Side-chain replacements in a minibinder against a Bacillota acyl dehydratase

The target is an acyl dehydratase from Bacillota: MERSYLYLSEFNVGDVFTTLSRTVTETDVVLFAGLTGDNNPIHTDASYAKDLPFGSRIAHGMLGASIAIGLWGRMGLVDGSAIAALSTQWKFVGAIPLGDTIHATVEVKEINRSKSKPDRGTLNIEYTILNQDEKVCQIGSMVTMLKWEA

We start from this 89-residue minibinder: GEEELRPGIAVYRKEYEGLRFLFVFVPRTKESTIRSVIELAAELKKEYAGADDLIIQRIRNKPEMRARIARRLSESIERTPLWGLRQRR

Predicted starting complex, target first:
């Protein structure tokens, strides 16, 4: 019987995982704008966006974050151990124009086993979102509650 | 299977739908950084121009953990729509 996901006890502080890449498309941005109601013309109006510093529409900062979280999730390393997301924070340091391809590095920053509920604990990870030119677009963190072991 | 790409650097190869992937495992040391991994990726892409993607992991790892992560990456590729895989290039 072979398990493909990791318990909290199996991570090591300082480990860096690298996700697969994903192109951010007009469809992604249109769907995200519609879902969230954030229809700011910097994301939705090509003519408007031509006159802005990036010269084109850009993804929502939170869409970039959501995609990176999804890319990490698709690695499947916490599919059976994750209990709940507890917190996340993001800094948006570069734009993601439509058509750019992004991936993420995920660094384990902190591991804490719960003293009161020792069957679980928290995993603190740092995301760095990079584009096709290896430029940093976003930096974020997430704290997730995980099962400690089987 | 696992191959040794350079001393201390393990690699797994994945071919899927005509695309070639390298899963590269770099030992985590105090000299290893996110920047050094990015520089290594660029160097390896030049050296292995036939690979469509290089996915580099910098972890404190054991052979069984490398194999487990490599399988998860392989499974993730197989769940990715083909148009998404080809658009990464």
């Amino acid at each position: 019987m072979e398990r493909s996901y990791l318990y909290l006890s199996e991570f090591n502080v300082g480990d860096v995982f690298t996700t697969l890449s994903r192109t951010v498309t007009e469809t992604d941005v249109v769907l995200f704008a519609g879902l969230t109601g954030d229809n700011n013309p910097i994301h939705t109006d090509a003519s408007y966006a031509k006159d802005l510093p990036f010269g084109s529409r850009i993804a929502h900062g939170m869409l970039g974050a959501s995609i990176a979280i999804g890319l990490w999730g698709r690695m499947g390393l916490v599919d059976g151990s994750a209990i709940a997301a507890l917190s996340t924070q993001w800094k948006f340091v570069g734009a993601i124009p439509l058509g750019d391809t992004i991936h993420a590095t995920v660094e384990v920053k902190e591991i804490n086993r719960s003293k009161s509920k020792p069957d679980r604990g928290t995993l603190n990870i740092e995301y760095t979102i990079l584009n096709q030119d290896e430029k940093v677009c976003q930096i974020g963190s997430m704290v997730t509650m995980l099962k400690w072991e089987a | 299977g696992e191959e040794e790409l350079r001393p201390g650097i393990a690699v797994y190869r994945k071919e899927y739908e005509g695309l070639r992937f390298l899963f590269v495992f770099v030992p985590r040391t105090k000299e290893s950084t996110i920047r050094s991994v990015i520089e290594l990726a660029a160097e390896l892409k030049k050296e292995y121009a036939g690979a469509d993607d290089l996915i580099i992991q910098r972890i404190r790892n054991k052979p069984e953990m490398r194999a487990r992560i490599a399988r998860r990456l392989s499974e993730s590729i197989e769940r990715t729509p083909l148009w998404g895989l080809r658009q990464r290039r």

Nothing here is measured: the structures are predictions, and every statement about binding is inferred from them.

1. We begin with Arg79Trp, in the binder's second helix, where the arginine hydrogen-bonds to the backbone of target Arg74. The replacement is predicted to be neutral, so the starting design remains the incumbent. Tryptophan only grazes target Arg74, which suggests that the hydrogen bond is dispensable.

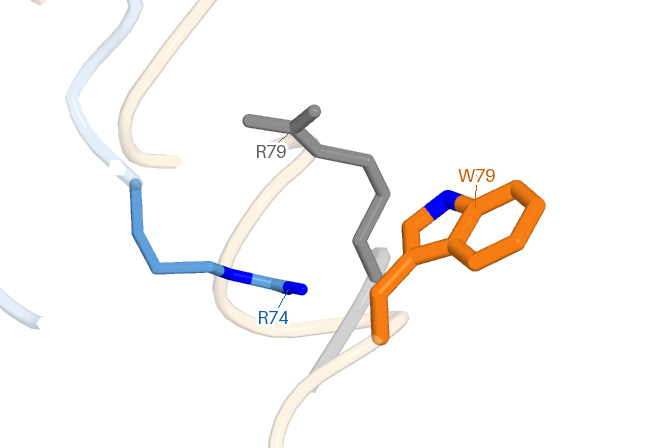
Arg79Trp beside target Arg74, with the old side chain gray, the new one orange and the target blue. Each close-up shows one of several predicted models, with close polar atoms joined by dashes; the text counts only contacts that most of the models share.

2. Arg88Leu changes a residue in the binder's tail that rests against target Ser21. Predicted binding stays about the same, and we keep the arginine. Leucine lies against the same serine, so this contact apparently needs no charge.

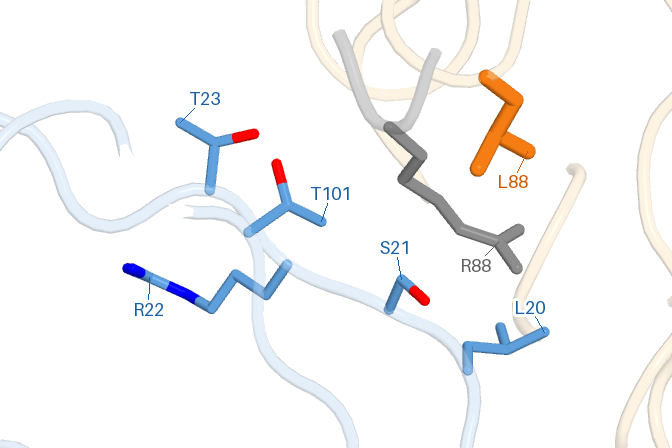
Arg88Leu with target Leu20 through Thr23, and Thr101.

3. Ala41Arg lengthens a first-helix residue that has no stable contact with the target. This mutant is a better predicted binder and becomes the incumbent. Arginine hydrogen-bonds to target Ser21 and His103, lies against that histidine, and forms a salt bridge with target Glu134. The gain probably comes from reaching polar partners that alanine cannot.

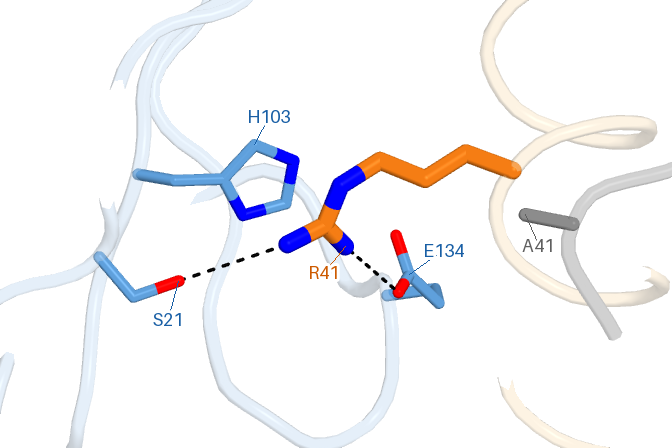
Ala41Arg with target Ser21, His103 and Glu134.

4. Arg88Ser returns us to the tail, where the arginine now only brushes target Thr23, Gly99 and Thr101. The computed effect is neutral, and the incumbent stands. Serine settles against target Gln132, suggesting a tail that can exchange partners at little cost.

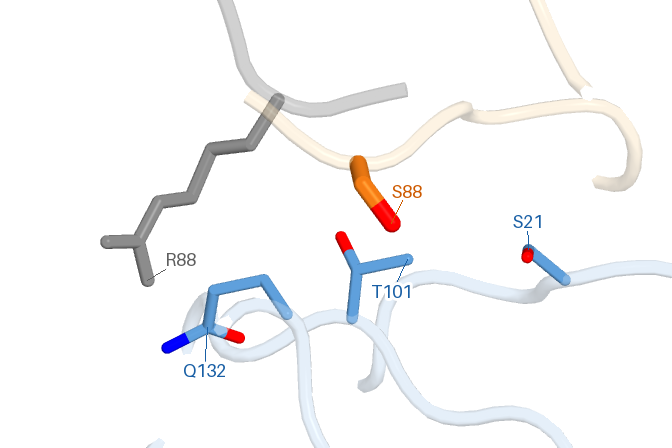
Arg88Ser with target Ser21, Thr101 and Gln132, the old binder overlaid on the new pose.

5. Next we pair Arg28Phe with Ile34Leu. The loop arginine hydrogen-bonds to the backbone of target Val13 and forms a salt bridge with target Asp15, while the first-helix isoleucine touches target Thr105. Together they are predicted to strengthen binding, and both are carried forward. Phenylalanine lies against target Gly14, and leucine spans target Val16 and Thr105. Added nonpolar contact may outweigh the lost polar bonds, though we cannot credit either replacement alone.

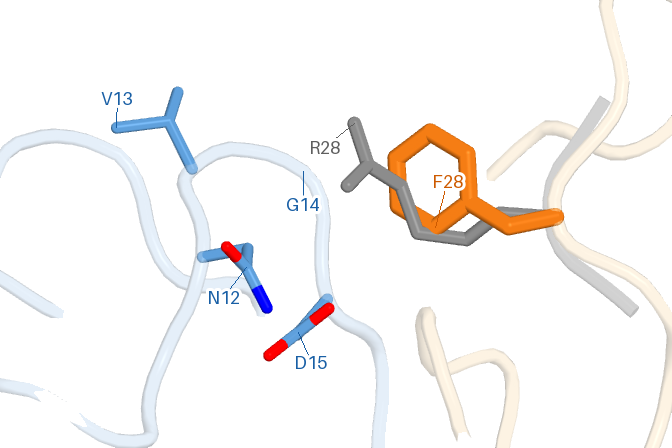
Arg28Phe with target Asn12, Val13, Gly14 and Asp15.

6. Val37Trp enlarges a first-helix side chain that sits against target Val16. The mutant is a far poorer predicted binder, so valine stays. Tryptophan finds no lasting contact, and binder Leu34 loses target Val16 and Thr105. The indole is probably too bulky for the helix to sit close to the target's sheet.

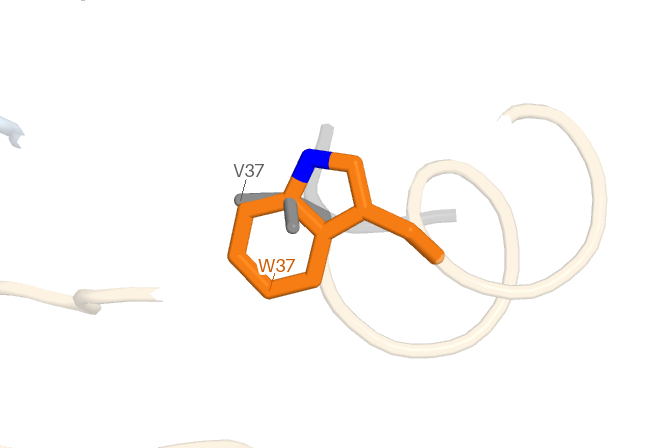
Val37Trp, with the old binder overlaid on the new pose and no target residue near enough to draw.

7. Leu34Asn puts an amide where the binder's leucine meets target Val16 and Thr105. It is predicted to weaken binding and is set aside. Asparagine holds neither contact. Since the two side chains are similar in size, the likely problem is polarity on a patch that suits hydrocarbon.

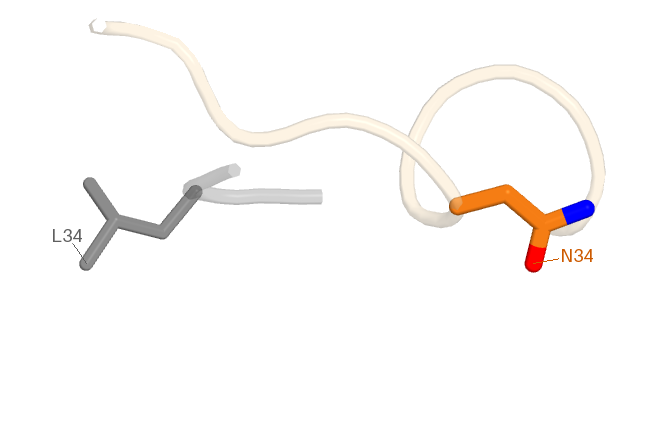
Leu34Asn in an overlay of the old binder on the new pose, with no target residue in drawing range.

8. Val37Tyr and Leu73Tyr place a tyrosine in each helix, where valine touches target Val16 and leucine touches target Met75. The pair is computed to be unfavorable, and neither is kept. Tyr37 meets target Thr18, Thr105 and Leu130 and hydrogen-bonds to target His103. Tyr73 bonds to the backbone of target Thr18 and touches target Thr19, Leu20 and Met75. But the binder shifts, and its Leu34 leaves target Val16 and Thr105, so making room for the rings may cost more than their contacts return.

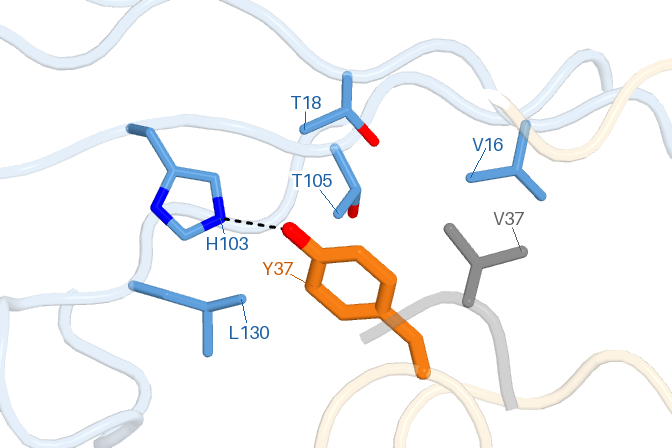
Val37Tyr with target Val16, Thr18, His103, Thr105 and Leu130.

9. Ile69Val trims a second-helix contact with target Leu77, while Leu85Lys changes a tail residue that skims target Leu20. The combination is predicted to be neutral, leaving the incumbent in place. Valine just reaches target Leu77, and lysine grazes target Ser21. Both positions seem to tolerate these changes, at least together.

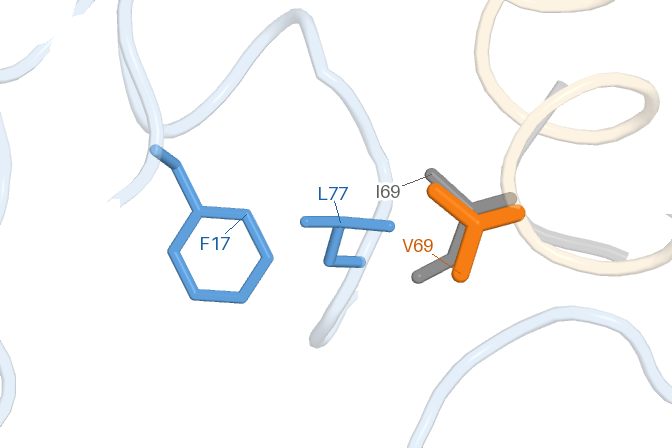
Ile69Val with target Phe17 and Leu77.

10. Arg58Val takes us to the binder's fourth strand. The arginine lies against target Val16, pairs with it backbone to backbone, and also bonds to the backbone of target Gly14. The replacement is predicted to be beneficial, giving us a new incumbent. Val58 pairs with target Thr18 instead, and binder Arg60 now pairs with target Val16. Valine's branched side chain suits a strand and may favor this altered register.

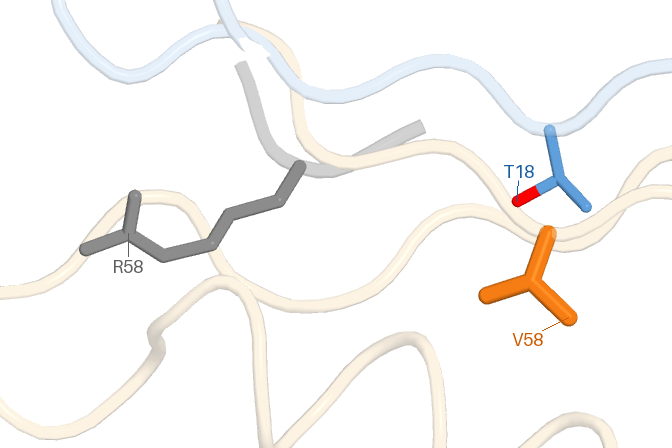
Arg58Val with target Thr18, the old binder superimposed on the new pose.

11. Asn61Val comes with Arg88Ser. The loop asparagine hydrogen-bonds to target Asp15, while the tail arginine touches target Thr23 and bonds through its backbone to target Thr101. Predicted binding is essentially unchanged, and neither is adopted. Valine rests on target Asp15 and Phe17, and serine meets target Ser21 and Arg22 and bonds to the backbone of target Thr23. The new contacts may simply balance the old.

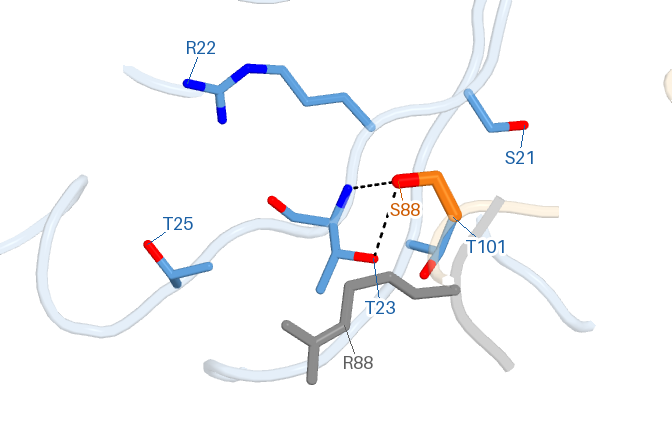
Arg88Ser with target Ser21, Arg22, Thr23, Thr25 and Thr101.

12. Gly84Leu adds a side chain where the binder's tail passes lightly over target Leu20 and Ser21. It is computed to be strongly unfavorable, so we keep glycine. Leucine reaches target Arg22 and Thr23, but the pose moves and binder Arg41 loses its hydrogen bond to target His103. Glycine's small size or backbone freedom may let the tail fit without disturbing the rest.

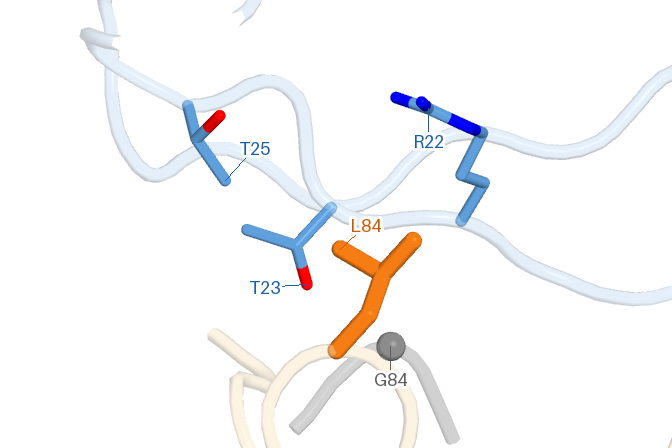
Gly84Leu with target Arg22, Thr23 and Thr25, the old binder overlaid on the new pose.

13. Lys62Ser shortens a loop residue that lies against target Asn12 and hydrogen-bonds to it. This is predicted to weaken binding greatly, and lysine stays. Serine has no persistent target contact, and binder Phe28 loses target Asp15. The lysine's reach probably helps secure this edge of the interface.

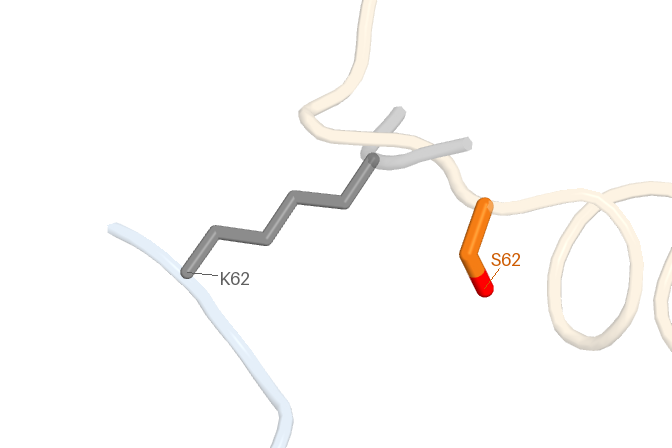
Lys62Ser, with the old binder superimposed on the new pose and no target residue close enough to show.

14. Ile59Leu swaps isomers in the fourth strand, where isoleucine rests against target Phe17. The result is a much poorer predicted binder, and the incumbent holds. Leucine still touches that ring and adds target Asp15, yet binder Phe28, Leu34 and Ile38 each lose a contact. Branching next to the backbone may matter for seating the strand and its neighbors.

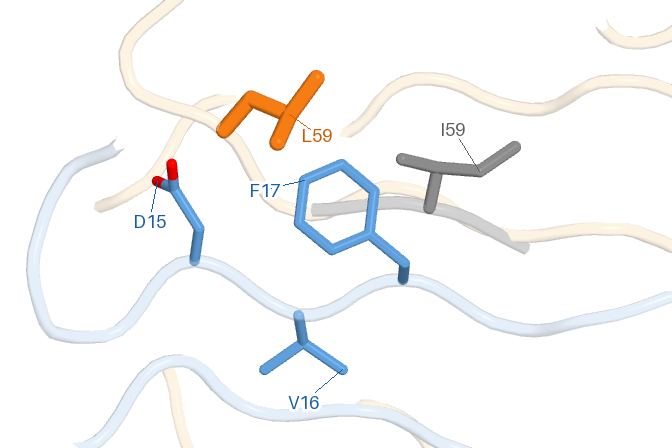
Ile59Leu with target Asp15, Val16 and Phe17, the old binder overlaid on the new pose.

15. Arg68Ala removes a second-helix side chain that forms a salt bridge with target Glu10 and bonds to the backbone of target Tyr5, but also sits near the like charge of target Arg3. It is predicted to be deleterious and is dropped. Alanine makes no stable contact, so the lost attractions apparently outweigh any relief from repulsion.

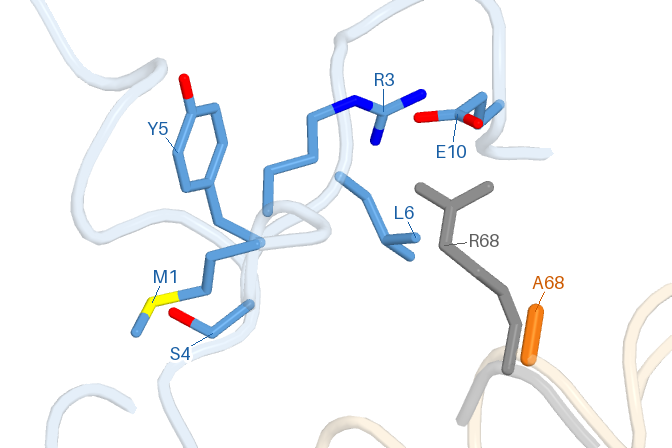
Arg68Ala with target residues including Arg3, Tyr5 and Glu10.

16. Now we combine Gly84Leu and Arg88Ser in the tail. Glycine skims target Leu20 and Ser21, and arginine contacts target Thr23 and Thr101. This mutant is a poorer predicted binder than the incumbent and is not kept. Leucine only brushes target Arg22 and Arg74, while serine touches target Ser21. Their earlier behavior as single replacements makes the leucine the likelier cause.

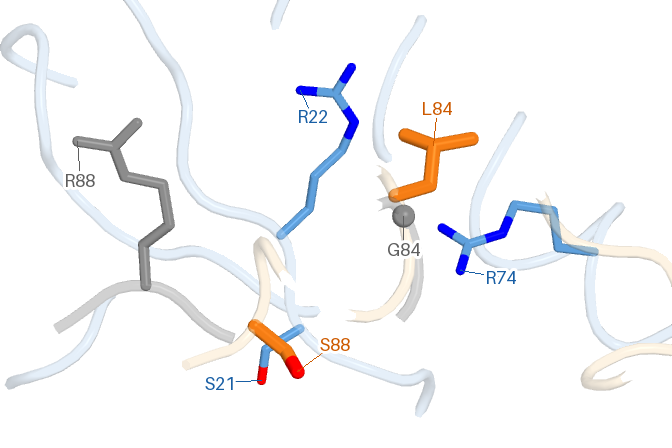
Gly84Leu and Arg88Ser with target Ser21, Arg22 and Arg74, the old binder superimposed on the new pose.

17. Ile59Gln puts a polar side chain at the strand position that meets target Phe17. It is predicted to be strongly deleterious, so isoleucine remains. Glutamine makes only glancing contact with target Asp15 and Phe17, and binder Phe28, Leu34 and Ile38 again lose contacts. Taken with the leucine mutant, this suggests that isoleucine's shape matters beyond its being nonpolar.

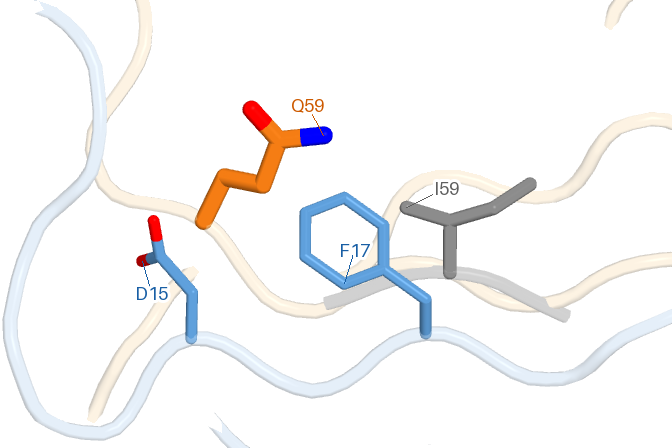
Ile59Gln with target Asp15 and Phe17, the old binder overlaid on the new pose.

18. Val58Ala trims the strand residue whose backbone pairs with target Thr18. It is computed to be highly unfavorable, and we retain valine. The binder shifts, and alanine pairs with target Val16, as arginine did. Both residues lack valine's branch near the backbone, which supports the idea that this branch helps set the register.

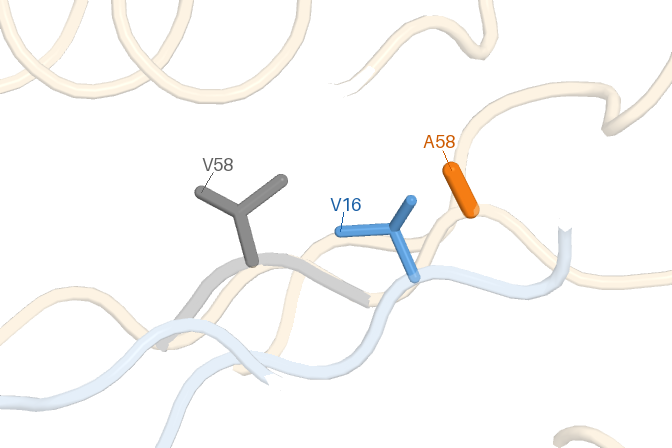
Val58Ala with target Val16, the old binder superimposed on the new pose.

19. Ala42Asn and Arg72Ser alter both helices. Alanine touches target Glu134, while arginine hydrogen-bonds to target Ser4, lies along target Gly76 and Leu77, and forms a salt bridge with target Asp79. The pair is predicted to weaken binding sharply and is discarded. In a shifted pose, asparagine scarcely reaches target Glu134, and serine bonds only to the backbone of target Met75. Losing the arginine's network is a plausible cause, but we cannot separate the two effects.

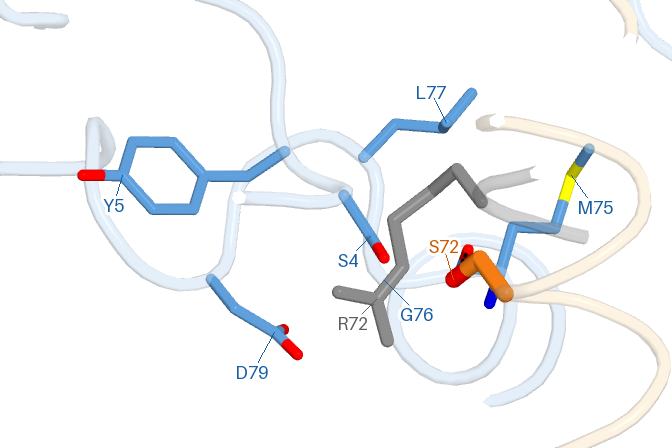
Arg72Ser with target Ser4, Tyr5, Met75, Gly76, Leu77 and Asp79.

The best design overall is mutant 10, which carries Arg28Phe, Ile34Leu, Ala41Arg and Arg58Val and is a far better predicted binder than the start. Here is its sequence: GEEELRPGIAVYRKEYEGLRFLFVFVPFTKESTLRSVIELRAELKKEYAGADDLIIQVIRNKPEMRARIARRLSESIERTPLWGLRQRR

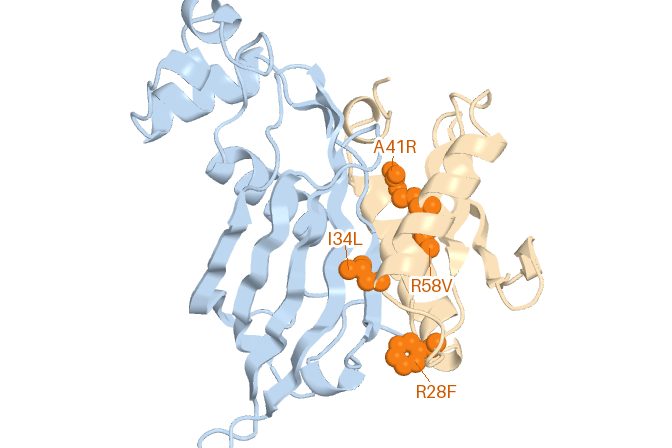
The whole final complex, with the target pale blue, the binder pale orange and the side chains that differ from the start as orange spheres.

So what does this target want? The predictions favor a binder strand paired with target Val16 and Thr18, with beta-branched side chains: valine at 58, and isoleucine at 59 against target Phe17. On the binder's first helix, they favor moderately sized nonpolar residues at 34 and 37 over target Val16, and arginine at 41 reaching target Ser21, His103 and Glu134. Binder Phe28 is supported only in company with Leu34.

Around that center, they favor long, positive binder side chains: Lys62 for target Asn12, Arg68 for target Glu10 and, less certainly, Arg72 for target Asp79. Binder positions 79 and 88 appear tolerant. The predictions argue against large aromatics at 37, a polar residue at 34, leucine in place of Gly84, shortening the lysine and arginine anchors, and losing the branch at 58 or 59. Even a side chain that adds contacts can weaken predicted binding when the rest of the binder moves.